# Reading a Helical Minibinder Against a Formyl Transferase Domain

## The starting pose

The target is the formyl transferase N-terminal domain-containing protein from unclassified Porticoccaceae, and the sequence used here may be only one domain of it. The binder is a minibinder of 82 residues.

Target sequence: MRIILLANRDLPSHLALSHLVRQLGGHELSIFISEKVGSDYRLPSPLMALQSFELELLQDGRASFEQLAKTAGGSLQGFVDIDNKVNGKAGIERIKVSQPDLIISVRFGLIIGQDIINIPRYGVINLHSGVLPNYRGVMATFRAMLNGDADIGSTLHFIQDSGIDTGDTISVATIPLESQSSYLFNVLSLYGGGVKQIVNAVRSYSDSTTLRSYPQRGTPGYFTFPSLTELNRFSDQGHKLFDPQERAKINRLYT

Starting binder sequence: EETEFEKYLKKLEKKVAKLADKTKDEELAFELSKLYDFIRDFMDVYGDDDDEDQKEIKKKFKKQLKQGGFDVDRLFKLLKKA

Both the poses and the effects on binding described below come from a structure prediction model; nothing here has been measured in a laboratory.

In the starting pose, the binder's helix 2 does most of the work. Near its beginning, the side chains of E26 and E27 hydrogen-bond to the target's backbone at S45 and L228. One turn on, F30 sits among the target's Y41, L43, P44, L47 and F225. Further along, D37 and D41 both form salt bridges with the target's K36, and R40 pairs with the target's D83. Towards the far end, D44 meets the target's K85 and N87, V45 rests on I111, and Y46 hydrogen-bonds to S162. Helix 1 adds one contact, a hydrogen bond from the backbone of A20 to the target's R42.

Each trial changes one or more residues in the baseline, the best design so far. A trial that is a better predicted binder becomes the new baseline; otherwise the baseline stays as it is.

## The K85–N87 loop and the I111 surface

Trial 1 makes the mutation D44->H, and the result is a far poorer predicted binder. In the baseline, the binder's D44 packs on the target's K85 and N87 and hydrogen-bonds to N87, through both its side chain and its backbone. With histidine, the model no longer settles on a placement for this residue, so there are no new contacts to compare. A likely reason is the loss of a full negative charge beside the positively charged K85. The baseline remains the starting design.

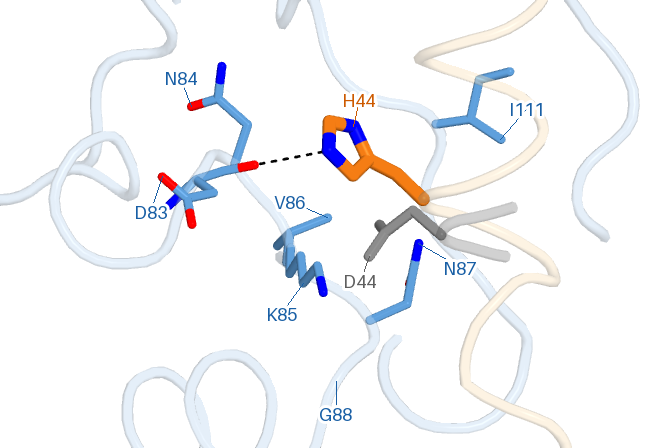
Close-up of D44->H with the target's D83, N84, K85, V86, N87, G88 and I111; the old side chain is gray, the new one orange and the target's residues blue. In every panel, a dashed line is a polar contact in that particular model; a bond that most other predictions lack is treated as absent in the text.

Trial 2 makes the mutation D41->K, three residues earlier on the same helix. This is a better predicted binder. The binder's D41 forms a salt bridge with the target's K36 and packs on I111. K41 gives up that salt bridge, but its side chain hydrogen-bonds to the backbone of the target's G109 and packs on L110 and I111. Lysine's longer chain probably makes the difference, since it can offer both a charged end and a greasy stem. The baseline now carries K41.

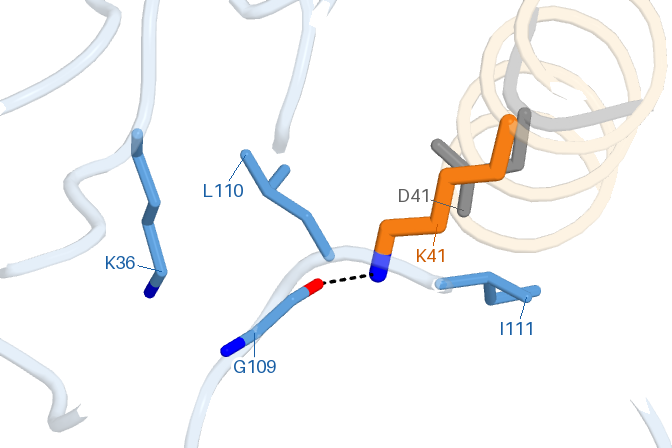
Close-up of D41->K with the target's K36, G109, L110 and I111.

Trial 3 combines A29->I/K41->A/Y46->R, and it is a far poorer predicted binder. In the baseline, A29 packs on the target's R42, K41 reaches G109, L110 and I111, and Y46 hydrogen-bonds to S162. None of the three replacements has a reliable predicted position. Cutting K41 back to alanine removes a side chain long enough to reach G109, which may contribute, but the trial cannot separate the three mutations. The baseline is unchanged.

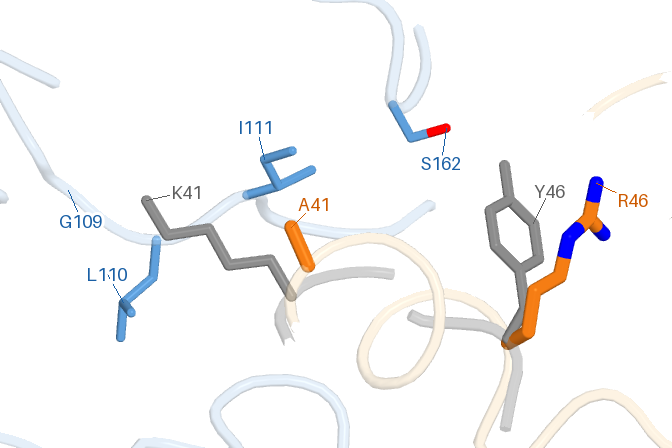
Close-up of K41->A and Y46->R with the target's G109, L110, I111 and S162.

## The L228 edge and the start of helix 2

Trial 4 combines A20->G/D21->E/E27->Y/D37->Q and is about as good a predicted binder as the baseline. The clearest change is at position 27, where the baseline's E27 only grazes the target's S227, L228 and T229, while Y27 packs on P44, S227, L228 and L231. G20 keeps its backbone hydrogen bond to R42, and E21 stays as peripheral as D21. Against the gain, Q37 loses most of D37's packing on Y41, S33 loses its packing on Y41, and K34 loses a hydrogen bond to the backbone of F225. The extra aromatic surface may simply be offset by these losses. The baseline stays.

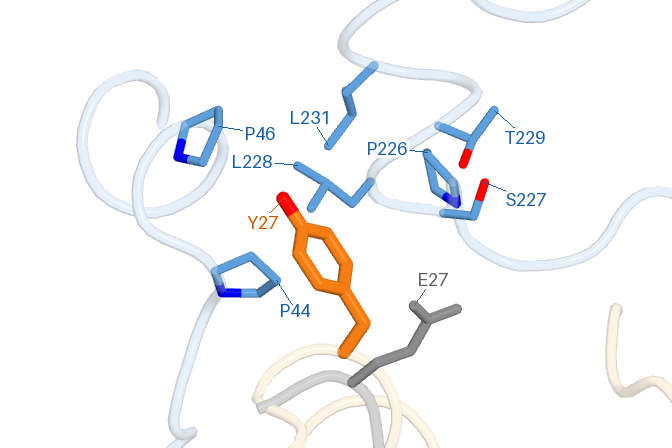
Close-up of E27->Y with the target's P44, P46, P226, S227, L228, T229 and L231.

Trial 5 combines T23->Q/E26->N/V45->N, a far poorer predicted binder. Beforehand, T23 lies at the margin near the target's R42, E26 packs on L228, and V45 packs on I111. Afterwards, the model has no trustworthy placement for any of the three. Putting a polar asparagine where valine faces the greasy I111 is a plausible part of the problem, though the blame cannot be assigned to one mutation. The baseline stays.

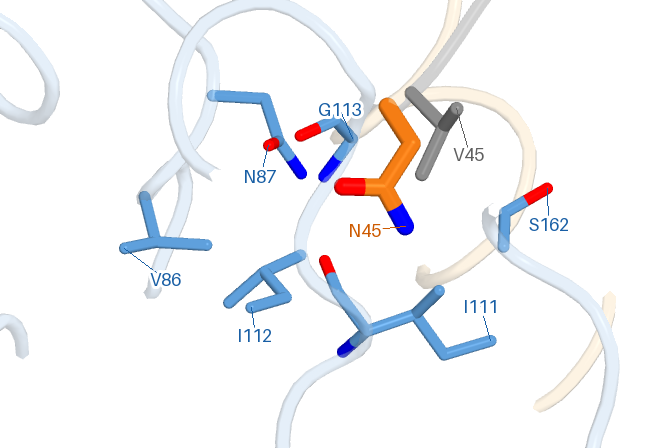
Close-up of V45->N, laid onto the earlier design's pose, with the target's V86, N87, I111, I112, G113 and S162.

Trial 6 combines E27->F/D37->L/R40->H and is a far poorer predicted binder. Taken alone, the contacts at position 27 look favorable: F27 packs on the target's P44, S227, L228 and L231, much as Y27 does in trial 4. E26 also gains a hydrogen bond to S45. Elsewhere, L37 has no lasting contact with the target, and H40 keeps R40's hydrogen bond to the backbone of D83 but not its salt bridge with D83. The lost charge pairing may matter, but no single mutation is isolated. The baseline stays.

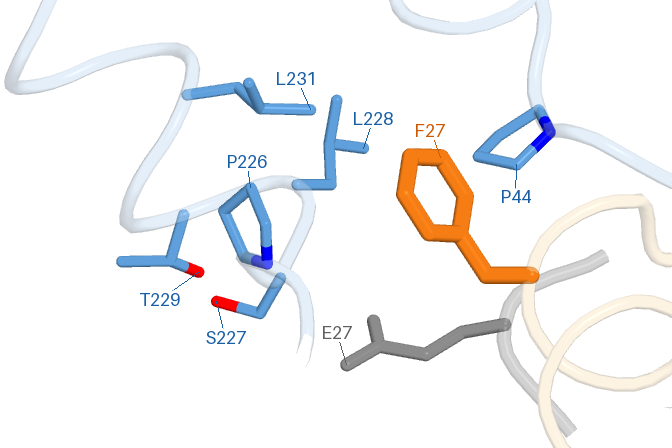
Close-up of E27->F with the target's P44, P226, S227, L228, T229 and L231.

## The F225 and S162 contacts

Trial 7 makes the mutation K34->F, which leaves predicted binding essentially level with the baseline. The binder's K34 packs on the target's F225 and hydrogen-bonds to its backbone. F34 loses the hydrogen bond but packs on both Y41 and F225, and neighboring F30 now also packs on R42. An aromatic ring suits these aromatic neighbors, which may make up for the lost polar contact. The baseline stays.

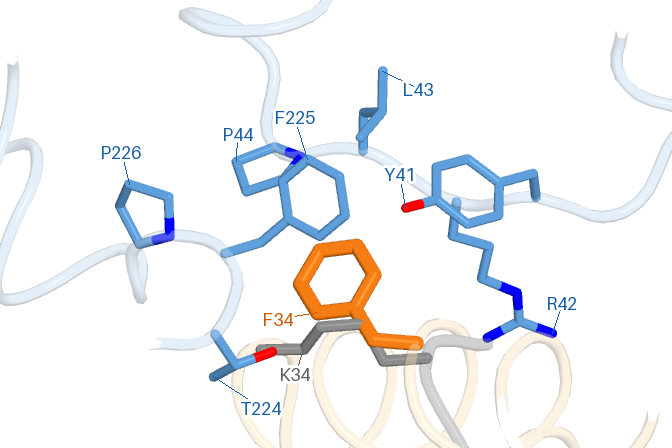
Close-up of K34->F with the target's Y41, R42, L43, P44, T224, F225 and P226.

Trial 8 makes the mutation Y46->F, and again the predicted binder is neither clearly better nor clearly poorer. Phenylalanine lacks tyrosine's hydroxyl, so the hydrogen bond to the target's S162 disappears and only slight contact remains. E26 gains a hydrogen bond to S45, which may balance the loss. The baseline keeps Y46.

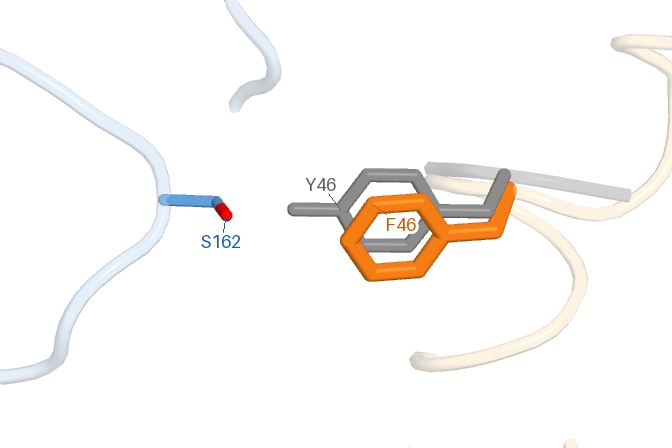
Close-up of Y46->F with the target's S162.

Trial 9 combines D21->E/E27->R/D44->N/G68->K and is a far poorer predicted binder. D21, E27 and G68 have only marginal contact with the target in the baseline, whereas D44 packs on K85 and N87 and hydrogen-bonds to the loop. The model places none of the new residues with confidence. Asparagine is close to aspartate in size but has no charge, so the outcome is consistent with a need for negative charge near K85. With four mutations together, that remains a suggestion. The baseline stays.

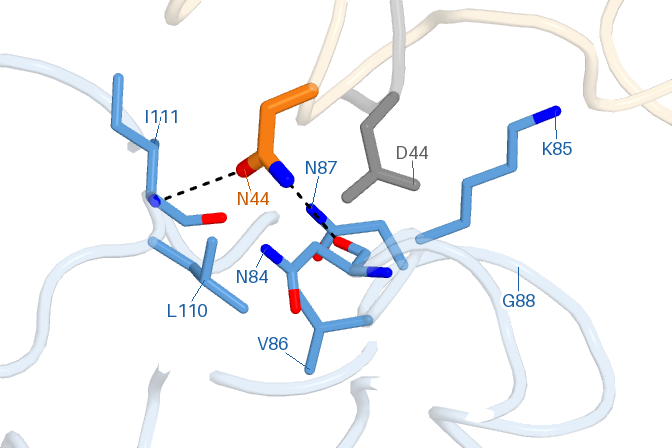
Close-up of D44->N with the target's N84, K85, V86, N87, G88, L110 and I111.

## The I111 patch and the P44 pocket

Trial 10 makes the mutation V45->L, giving a better predicted binder. The binder's V45 packs on the target's I111; L45 packs on I111 and also on S162. E26 gains a hydrogen bond to S45, while K34 loses one to the backbone of F225 and Y46 loses its own to S162. Leucine's larger greasy side chain probably covers this patch more fully, enough to outweigh the lost polar contacts. The baseline now carries K41 and L45.

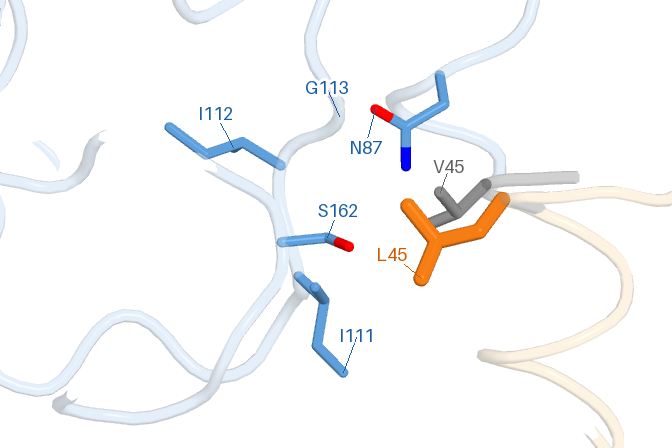
Close-up of V45->L with the target's N87, I111, I112, G113 and S162.

Trial 11 makes the mutation F30->L, a poorer predicted binder. F30 packs on the target's L43, P44, L47 and F225, but L30 keeps only P44. K34 gains contacts with T224 and F225, while E26 loses its packing on P44 and L228 and its hydrogen bond to the backbone of S45. Leucine is smaller and has no aromatic ring, so it probably fills the pocket less well. The baseline stays.

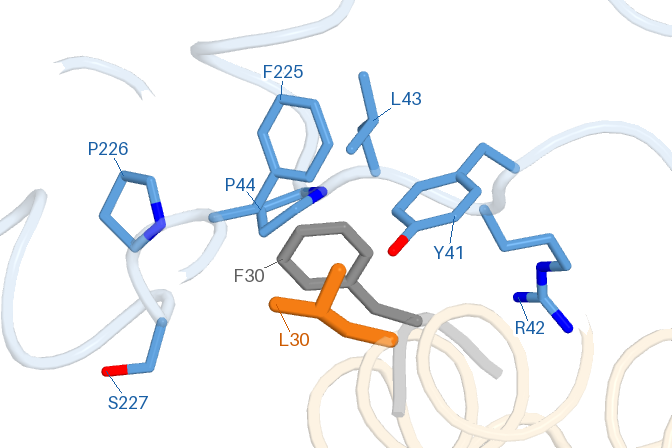
Close-up of F30->L with the target's Y41, R42, L43, P44, F225, P226 and S227.

Trial 12 combines Y36->K/D44->Y/D48->Q/Q67->W and is a far poorer predicted binder. Y36, D48 and Q67 sit at the fringe of the interface, while D44 again holds the K85–N87 loop. No replacement has a dependable predicted position. Tyrosine at 44 is bulkier and uncharged, which may suit the loop badly, but the other mutations could also contribute. The baseline stays.

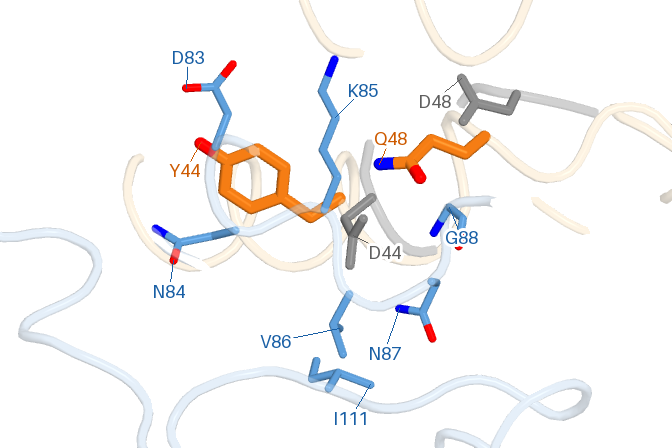
Close-up of D44->Y and D48->Q with the target's D83, N84, K85, V86, N87, G88 and I111.

## The D40–R42 end and the Y222–T224 stretch

Trial 13 combines A17->K/A20->I/K34->E/G68->R, a better predicted binder. All four positions show new contacts. K17 forms a salt bridge with the target's D40, and I20 packs on R42 while keeping its backbone hydrogen bond. E34 hydrogen-bonds to Y41 and packs on Y41 and F225. R68 packs on I164 and Y222, and its backbone hydrogen-bonds to T224. E27 also gains contacts with L228, while L45 loses its packing on S162. Broader contact at the edges may explain the gain, but the share of each mutation is unknown. All four join the baseline.

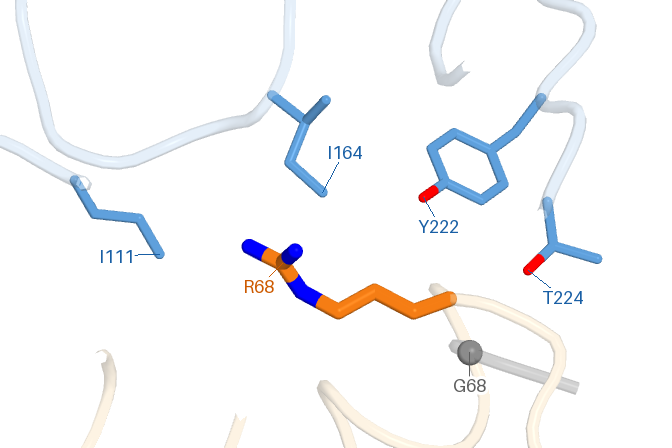
Close-up of G68->R with the target's I111, I164, Y222 and T224.

Trial 14 combines M43->D/G69->R/K80->D and is a better predicted binder. M43 has no lasting contact, but D43 forms a salt bridge with the target's K85. G69 only grazes Y222 and T224, whereas R69 packs on both. Position 80 has no steady contact before or after. The added opposite charge beside K85 may help, though the trial does not isolate it. All three mutations enter the baseline.

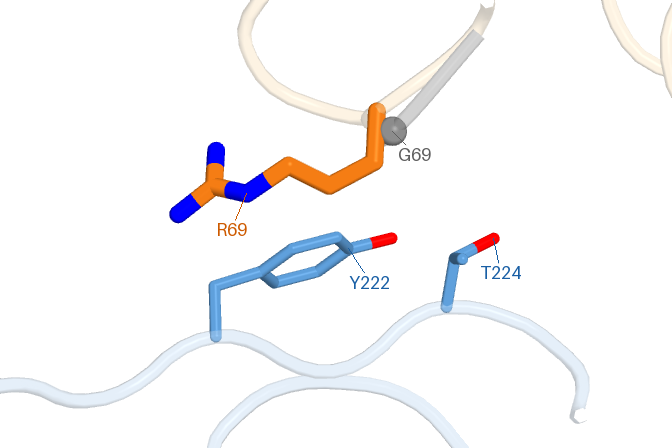
Close-up of G69->R with the target's Y222 and T224.

Trial 15 combines F30->L/D50->E/R69->N, a poorer predicted binder. L30 keeps packing on P44 and F225 but loses Y41, L43 and L47. N69 exchanges R69's packing for a hydrogen bond to the backbone of Y222, and position 50 touches nothing steadily in either form. E26 and E27 also lose hydrogen bonds to the target's backbone. The smaller side chain at 30 is a likely factor, as in trial 11, but R69->N may add to the loss. The baseline stays.

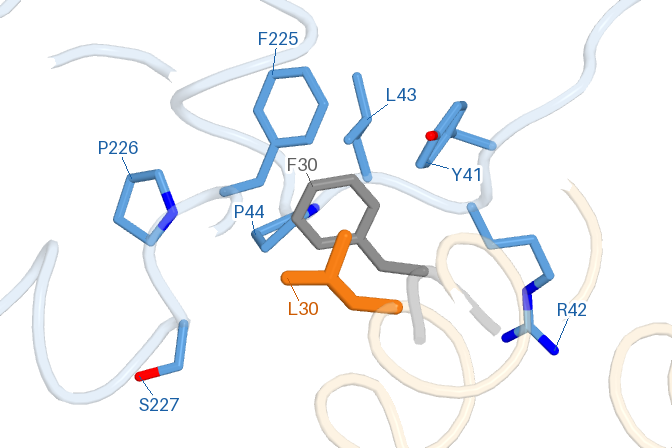
Close-up of F30->L with the target's Y41, R42, L43, P44, F225, P226 and S227.

The overall best is therefore the design from trial 14, a far better predicted binder than the starting design.

Final binder sequence: EETEFEKYLKKLEKKVKKLIDKTKDEELAFELSELYDFIRKFDDLYGDDDDEDQKEIKKKFKKQLKQRRFDVDRLFKLLDKA

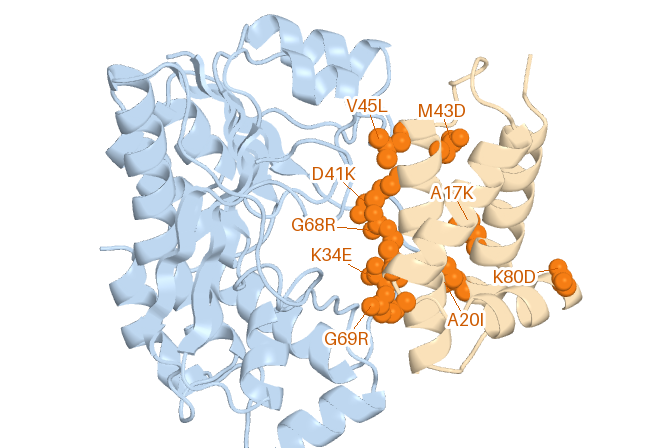
The whole final complex, with the target in pale blue, the binder in pale orange and the side chains that differ from the start shown as orange spheres.

## What this target wants from a binder

The predictions favor a helix that presents a large aromatic residue to the pocket formed by the target's Y41, L43, P44, L47 and F225. F30 fills that role, and leucine there is poorer both alone and in combination.

Beside K85 and N87, they favor keeping aspartate at 44. Histidine alone is far poorer, and asparagine and tyrosine appear only in far poorer combinations. D43 may add a useful second negative charge near K85.

Against I111, they favor greasy bulk at 45: leucine improves on valine, while asparagine appears only in a failed combination. At 41, a long lysine that reaches G109 is preferred to aspartate, and shortening it to alanine is risky on the limited evidence. Keeping R40 opposite D83 also seems prudent, though its one replacement comes with two other mutations.

Some positions are more forgiving. Position 46 accepts phenylalanine without its hydrogen bond to S162, and position 34 accepts phenylalanine in place of lysine, while glutamate there belongs to a successful group. Around the rim, K17 opposite D40, I20 against R42, and R68 and R69 along I164, Y222 and T224 are promising, but they arrive in groups and their separate worth is untested. The pattern to avoid is a small side chain in the aromatic pocket, a polar one against I111, or a lost negative charge beside K85.